User: The target is endonuclease SmrB from Buchnera aphidicola.

Target sequence: MNIKKKIKIKNKLIFKKWLNGTKKIVQDTIYHIKNSYSSCYSYKKIQSYQENLHSDYFSYNNLNKKFNNNPLYYIRYKREINRLKKLKKGYYVPKLFLDVHGFTQYQTRKELGKLMYFCIKKKINCVNIMHGYGKNILKRQIPIWLSRHPNVVAFHQSPKYFGNDAAILVLIDF

Starting minibinder: SRVRRQRRRIARLLRRAARIARRERRPGARFVEPSPSLVAIIRELYELYNRPGAVDESEIDRLERELIREARRQ

Predicted structure:
């Protein structure tokens, strides 16, 4: 399920009501609703809600998927393997750096939600995520979580200068 | 070898650039968006790192100077 479908499910009534005549305006209409709600709510609460929609992709722990590749890699669609090759070769330079070493799984999922929201909003297609080593909990979990987010199209172990196997270089599509 | 020493030097500069780019806000591990000039420096360093054979030391020297200026900006 991609992010658009997830958003549809969580905002099903609003999205369905407005789709038929206003597909492109659905976001503009939501924005207008947000402005009416501004007398009752802050922009901080609305931003938190949207960030949580992204972090919801990371809430399911019922995955038996494990990443056994060394170095770590992932490609969402095999036909796009050239994008993974470009990511490995440094064609995509990270424009955001996130460091979550020492964080709990809960804190990390929240920060990843904030990251995805910001990247989609700013059209940032490459990020570096430092998770560290520790008990390897985040090292194992972050790839699983990222693979569930529909806008994550590829990731690869970071090069040595960006953290090596303690970090992940992630390619994001819009 | 000369190539190996150059790669170590470039990797060290990339690590410095990554550290500058990863400057964290407190509290929490909020991500940092590096400046366009820092992104450009990182791109050029990465290109030199992946270039086959030895590179001109003056290219590395220039990028190191640009990185130092970037670090001093903030």
């Amino acid at each position: 399920m991609n992010i658009k479908k997830k958003i549809k499910i969580k905002n099903k009534l609003i999205f369905k009501k407005w789709l038929n005549g206003t597909k492109k305006i659905v976001q503009d209409t939501i924005y207008h609703i947000k402005n009416s709600y501004s007398s009752c709510y802050s922009y901080k609460k609305i931003q938190s809600y949207q960030e949580n929609l992204h972090s919801d992709y990371f809430s399911y722990n019922n995955l038996n998927k494990k990443f056994n590749n060394n170095p770590l890699y992932y490609i969402r669609y095999k036909r796009e393997i050239n994008r993974l090759k470009k990511l490995k070769k440094g064609y995509y330079v990270p424009k955001l750096f996130l460091d979550v070493h020492g964080f709990t799984q809960y804190q990390t999922r929240k920060e990843l939600g904030k990251l995805m929201y910001f990247c989609i909003k700013k059209k940032i297609n490459c990020v570096n995520i430092m998770h560290g080593y520790g008990k390897n909990i985040l090292k194992r979990q972050i790839p699983i979580w990222l693979s569930r987010h529909p806008n994550v199209v590829a990731f690869h172990q970071s090069p040595k200068y960006f953290g090596n196997d303690a970090a992940i270089l992630v390619l994001i599509d819009f | 070898s000369r190539v190996r020493r150059q790669r170590r030097r470039i990797a060290r500069l990339l690590r410095r650039a990554a550290r500058i780019a990863r400057r964290e806000r407190r509290p929490g591990a909020r991500f940092v968006e590096p400046s366009p000039s820092l992104v450009a420096i990182i791109r050029e360093l990465y290109e030199l790192y992946n270039r086959p054979g030895a590179v001109d030391e003056s290219e590395i020297d220039r990028l190191e100077r640009e990185l130092i200026r970037e670090a001093r900006r903030q």

Advisor: All structures and binding outcomes here are computational estimates, not measurements.

User: How does R30Q affect binding strength?

Advisor: The binder's loop residue Arg30 has no assignable partners, because the starting design is not placed reliably on the target. Predicted binding is about unchanged, and placement stays uncertain. The start remains the running best.

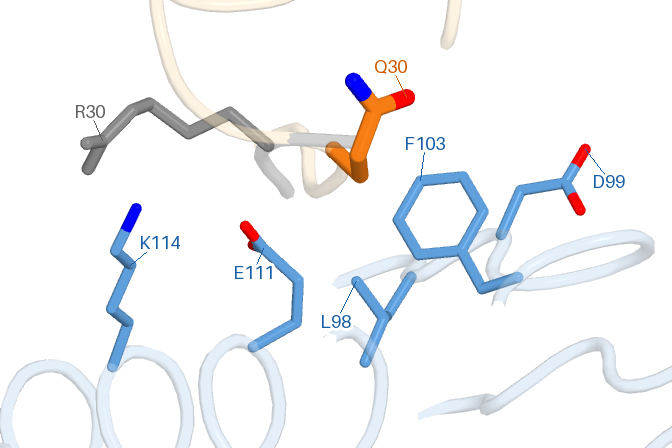
R30Q is shown near target Asp99 and Phe103, with the old side chain gray, the new one orange and target residues blue. Dashes in these pictures mark polar contacts in a single prediction; only those that persist from model to model count as bonds in the text.

User: Good or bad for binding: L14F, in the first helix?

Advisor: Leu14 also lacks dependable contacts. The substitution is predicted to be bad. The mutant has no trustworthy binding position either, so the cause is unclear.

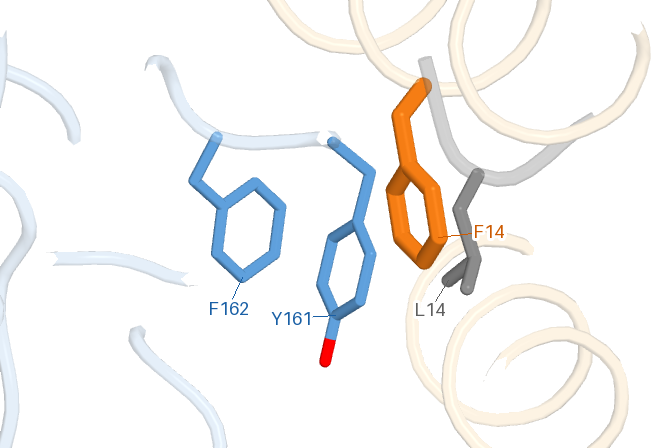
L14F is shown with target Tyr161 and Phe162.

User: Before I order A21Y, does it hurt binding?

Advisor: Ala21 lies further along that helix, its partners unknown. No, the prediction is essentially neutral, and the larger ring leaves the docking unresolved.

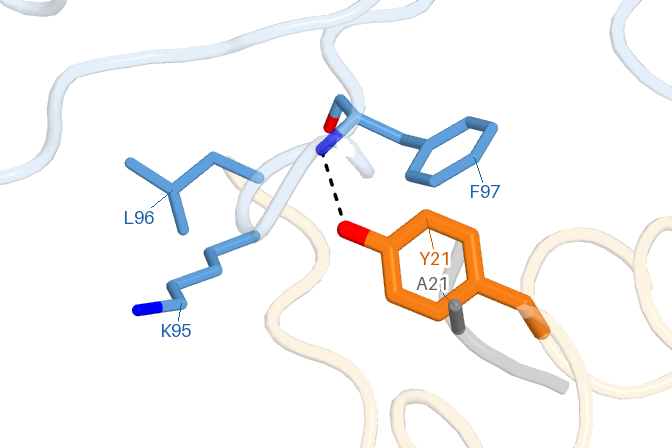
A21Y appears beside target Lys95, Leu96 and Phe97.

User: Say whether R15I hurts or helps.

Advisor: Arg15, also in the first helix, has no reliable contacts. The substitution is expected to do neither, and where the binder sits remains uncertain.

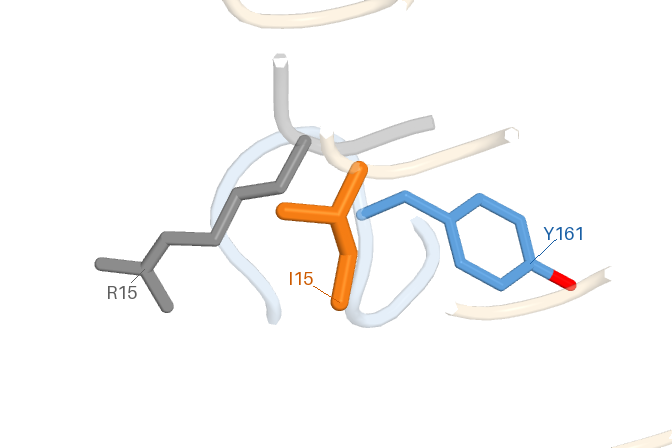
R15I is drawn with target Tyr161.

User: What is the impact of F31M on binding strength?

Advisor: Phe31 is a loop residue with no established partners. Predicted binding strength increases greatly. The binder now docks convincingly, with Met31 against target Leu96, Leu98, Lys114 and Leu115. Flexible methionine probably fits this largely nonpolar patch better than a rigid ring. This mutant becomes the running best.

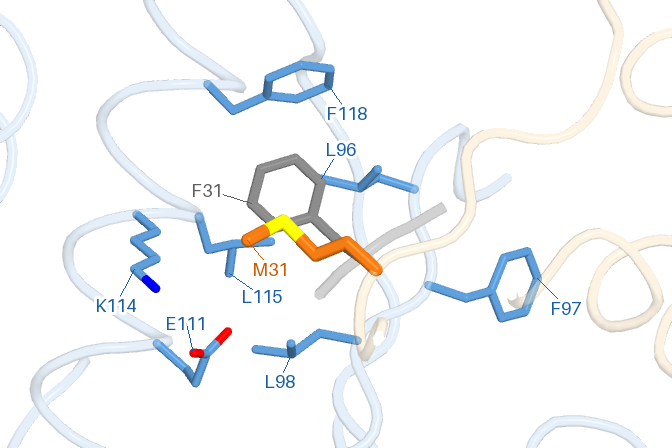
F31M is shown among target Leu96, Leu98, Lys114, Leu115 and Phe118.

User: Is adding N50R good or bad?

Advisor: Asn50, in the second helix, hydrogen-bonds to the backbone of target Lys89. The change is predicted to be good. Arg50 bonds to the backbone of target Gly90 and rests against Tyr91, while binder Ala18 and Arg22 gain contacts with target Tyr161. Arginine's reach may let it combine bonding with packing. The running best is now F31M+N50R.

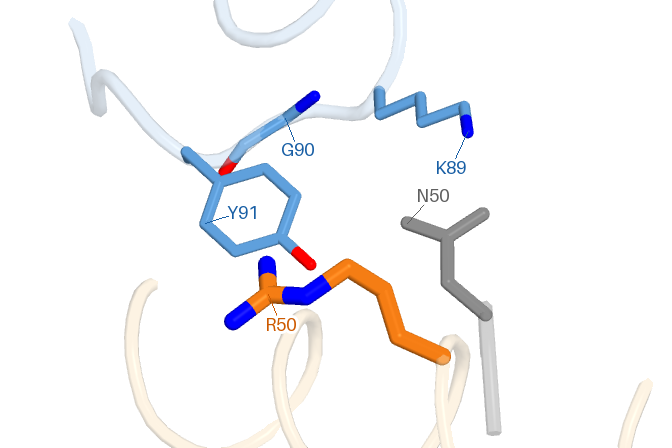
N50R appears with target Lys89, Gly90 and Tyr91.

User: Before A18F goes on the order sheet, does binding suffer?

Advisor: Ala18, in the first helix, touches target Tyr161 and Phe162. No, modelled binding is about the same. Phe18 meets target Pro94, Phe97 and Phe162, but binder Arg22 and Tyr46 lose hydrogen bonds to target Tyr161. Gains and losses may cancel, and alanine stays.

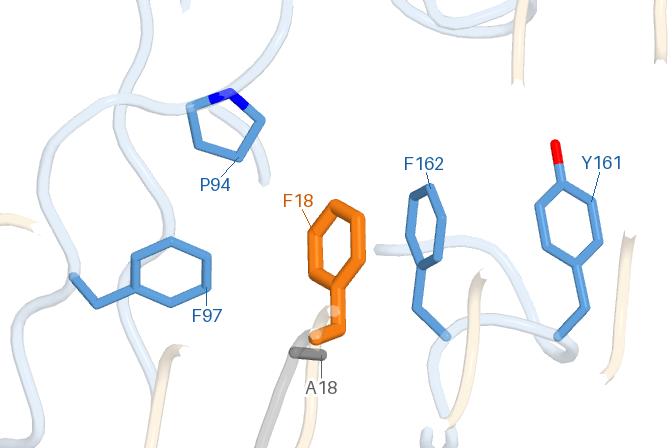
A18F is drawn with target Pro94, Phe97, Tyr161 and Phe162.

User: Does Y46R hurt or help?

Advisor: Tyr46, in the second helix, lies against target Gly90, Tyr161 and Phe162 and hydrogen-bonds to Tyr161. Neither, by prediction. Arg46 keeps the Gly90 contact and Tyr161 bond and adds a bond to the backbone of target Tyr92, perhaps offsetting lost packing. It is not carried forward.

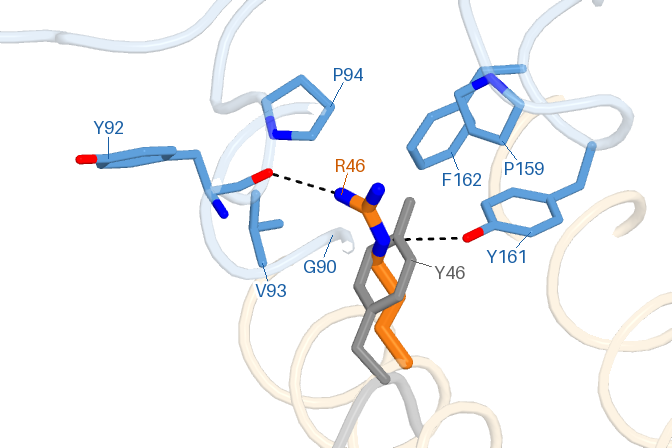
Y46R is shown near target Gly90, Tyr92 and Tyr161.

User: Identify the impact of R30I.

Advisor: In the running best, Arg30 pairs backbones and forms a salt bridge with target Asp99, bonds to the Asp99 and His101 backbones, and leans on Phe103. Computed binding strength falls sharply. Ile30 keeps the backbone pairing and touches target Leu98, Phe103 and Glu111, but that apparently cannot replace arginine's charge and hydrogen bonds.

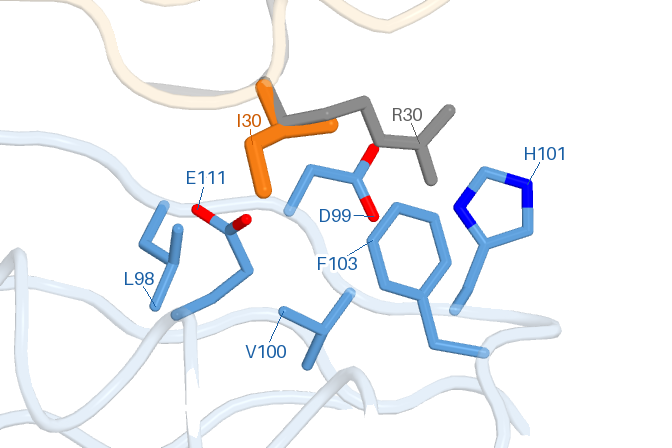
R30I appears among target Leu98, Asp99, His101, Phe103 and Glu111.

User: Good or bad: Y46A?

Advisor: This removes the ring that meets target Gly90, Tyr161 and Phe162. The prediction is neither good nor bad. Ala46 only grazes Gly90, and some contacts elsewhere disappear, suggesting that the ring contributes little overall. The running best keeps tyrosine.

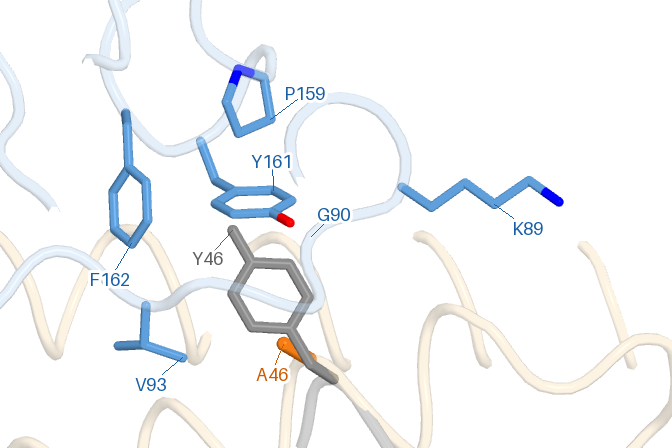
Y46A is drawn with target Gly90, Tyr161 and Phe162.

User: Before I order R30L, would it hurt?

Advisor: The starting point is again Arg30, engaging target Asp99, His101 and Phe103. Yes, predicted binding suffers. Leu30 retains the backbone pairing and touches target Phe103 and Glu111. Like isoleucine, it cannot form the salt bridge, which points to a need for arginine's polar tip.

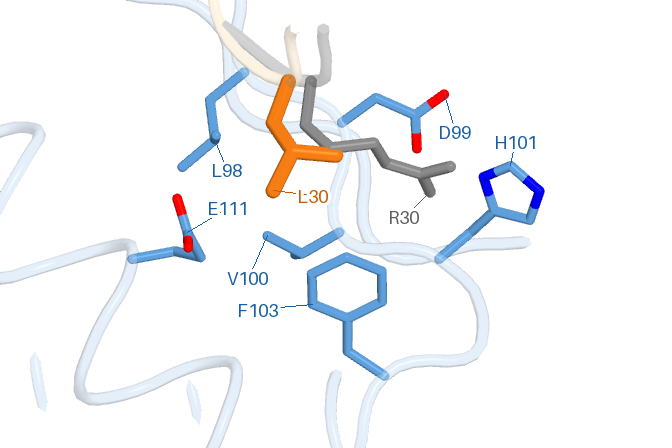
R30L is shown with target Asp99, His101, Phe103 and Glu111.

User: Say whether E33D helps or hurts.

Advisor: Glu33, in the loop, contacts target Phe118 and forms a salt bridge with Lys122. Neither, as modelled. The shorter Asp33 keeps the bridge but leaves Phe118. The binder shifts and trades contacts elsewhere, perhaps evenly. Glutamate stays.

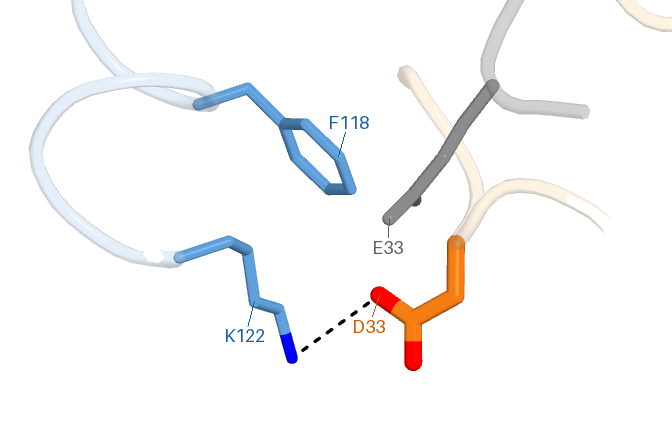
E33D appears near target Phe118 and Lys122, with the old binder overlaid on the new pose.

User: What does M31L do to binding strength?

Advisor: Met31 nestles among target Leu96, Leu98, Lys114, Leu115 and Phe118. Predicted strength decreases. Leu31 misses Leu96 and Leu98, the binder shifts, and its Arg30 loses backbone pairing with target Asp99. Branched leucine seems to lack the necessary reach or shape, despite being hydrophobic.

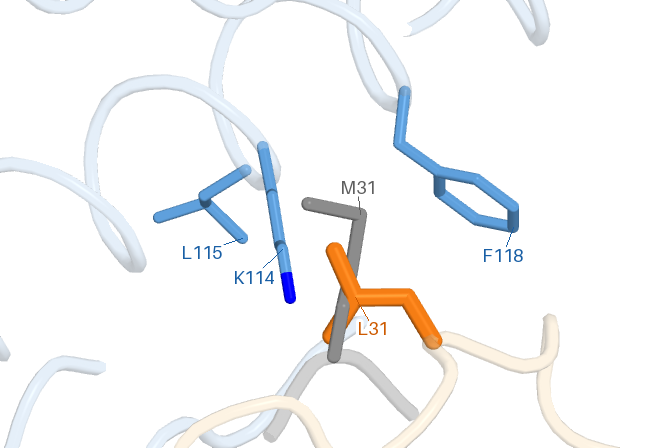
M31L is drawn with target Lys114, Leu115 and Phe118, with the old binder overlaid on the new pose.

User: Is M31K good or bad for binding?

Advisor: This replaces the same methionine in the target's leucine-rich patch. It is predicted to be very bad. Lys31 finds no stable partner, and the binder again shifts and loses backbone pairing with target Asp99. Lysine is long and flexible too, but burying its charge is probably costly.

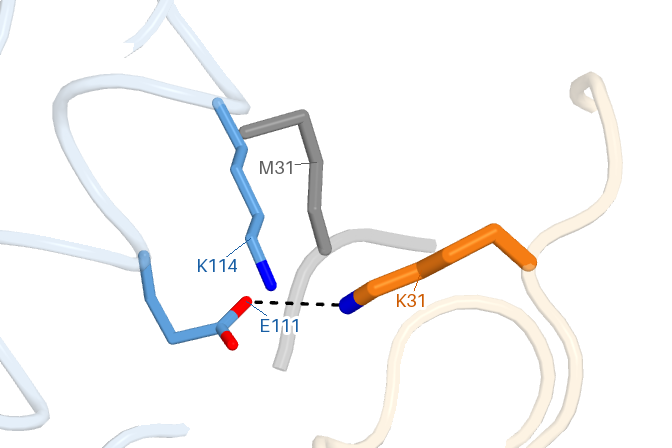
M31K is shown near target Glu111 and Lys114, with the old binder overlaid on the new pose.

User: Before I put Y49K on the order sheet, does it hurt?

Advisor: Tyr49, in the second helix, makes no consistent target contact. No, it is actually predicted to help. Lys49 merely brushes target Tyr161, and binder Tyr46 loses its hydrogen bond to that residue, so the contacts do not explain the gain. The substitution joins the running best.

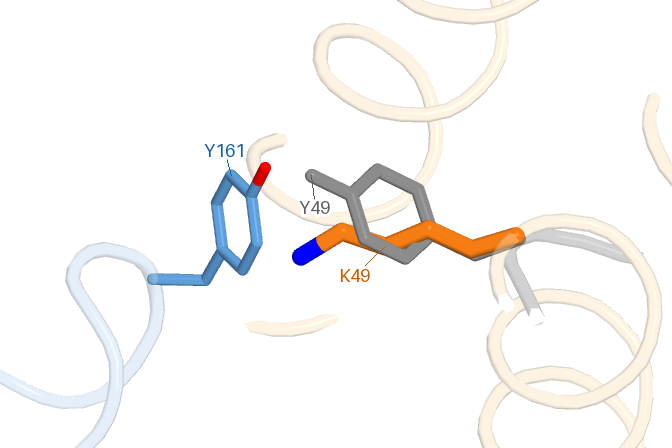
Y49K appears beside target Tyr161.

User: Does P34D help or hurt?

Advisor: Pro34, in the loop, sits against target Lys95 and Phe97. The substitution hurts predicted binding severely. Asp34 holds no lasting contact, and binder Arg22 leaves target Phe97 and Tyr161. Proline likely supplies both a nonpolar surface and loop rigidity that aspartate lacks.

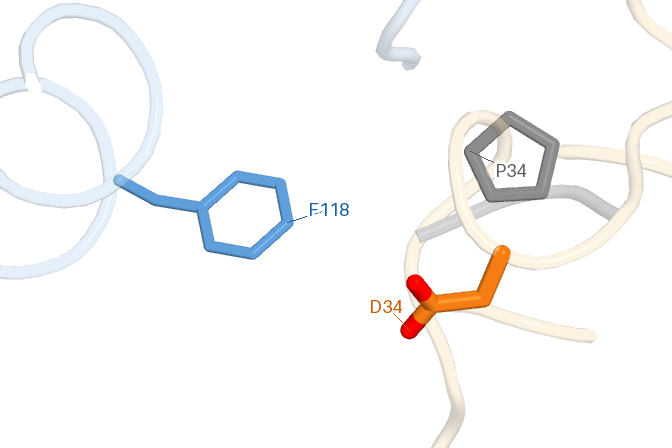
P34D is drawn with target Phe118, with the old binder overlaid on the new pose.

User: Identify the impact of E33Y on binding strength.

Advisor: In the current running best, Glu33 touches target Leu96. Computed binding strength decreases. Tyr33 keeps that contact and adds target Phe118, so packing does not explain the drop. Losing a negative charge near target Lys122 might matter, which would fit aspartate being tolerated.

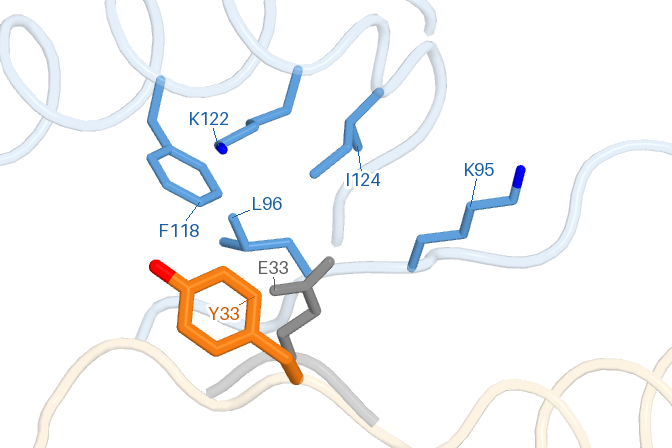
E33Y is shown with target Leu96, Phe118 and Lys122.

User: Which design is best overall?

Advisor: F31M+Y49K+N50R, which has a confidently modelled interface and is predicted to bind far better than the start.

Final sequence: SRVRRQRRRIARLLRRAARIARRERRPGARMVEPSPSLVAIIRELYELKRRPGAVDESEIDRLERELIREARRQ

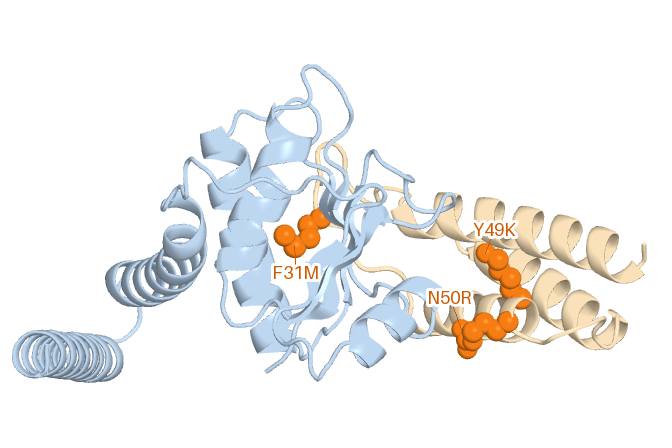
The final complex shows the target in pale blue and the binder in pale orange, with the F31M+Y49K+N50R side chains as orange spheres.

User: What does this target want from a binder?

Advisor: The predictions favor an interface built on the binder's loop, with the backbones of Arg30 and Val32 paired to target Asp99 and Phe97. Position 30 favors arginine, whose charge complements target Asp99. Position 31 favors methionine, nonpolar and unbranched, reaching target Leu96 and Leu98. Position 33 accepts either acidic residue, and position 34 favors proline against target Lys95 and Phe97.

In the second helix, the predictions favor arginine at 50, beside target Lys89 to Tyr91, and lysine at 49, for unclear reasons. Binder positions 18 and 46, facing target Tyr161 and Phe162, tolerate the replacements tried without benefit.

They argue against isoleucine or leucine at binder position 30, phenylalanine, leucine or lysine at 31, tyrosine at 33 and aspartate at 34. Phenylalanine at 14 is also disfavored, though that evidence comes from a design with uncertain docking.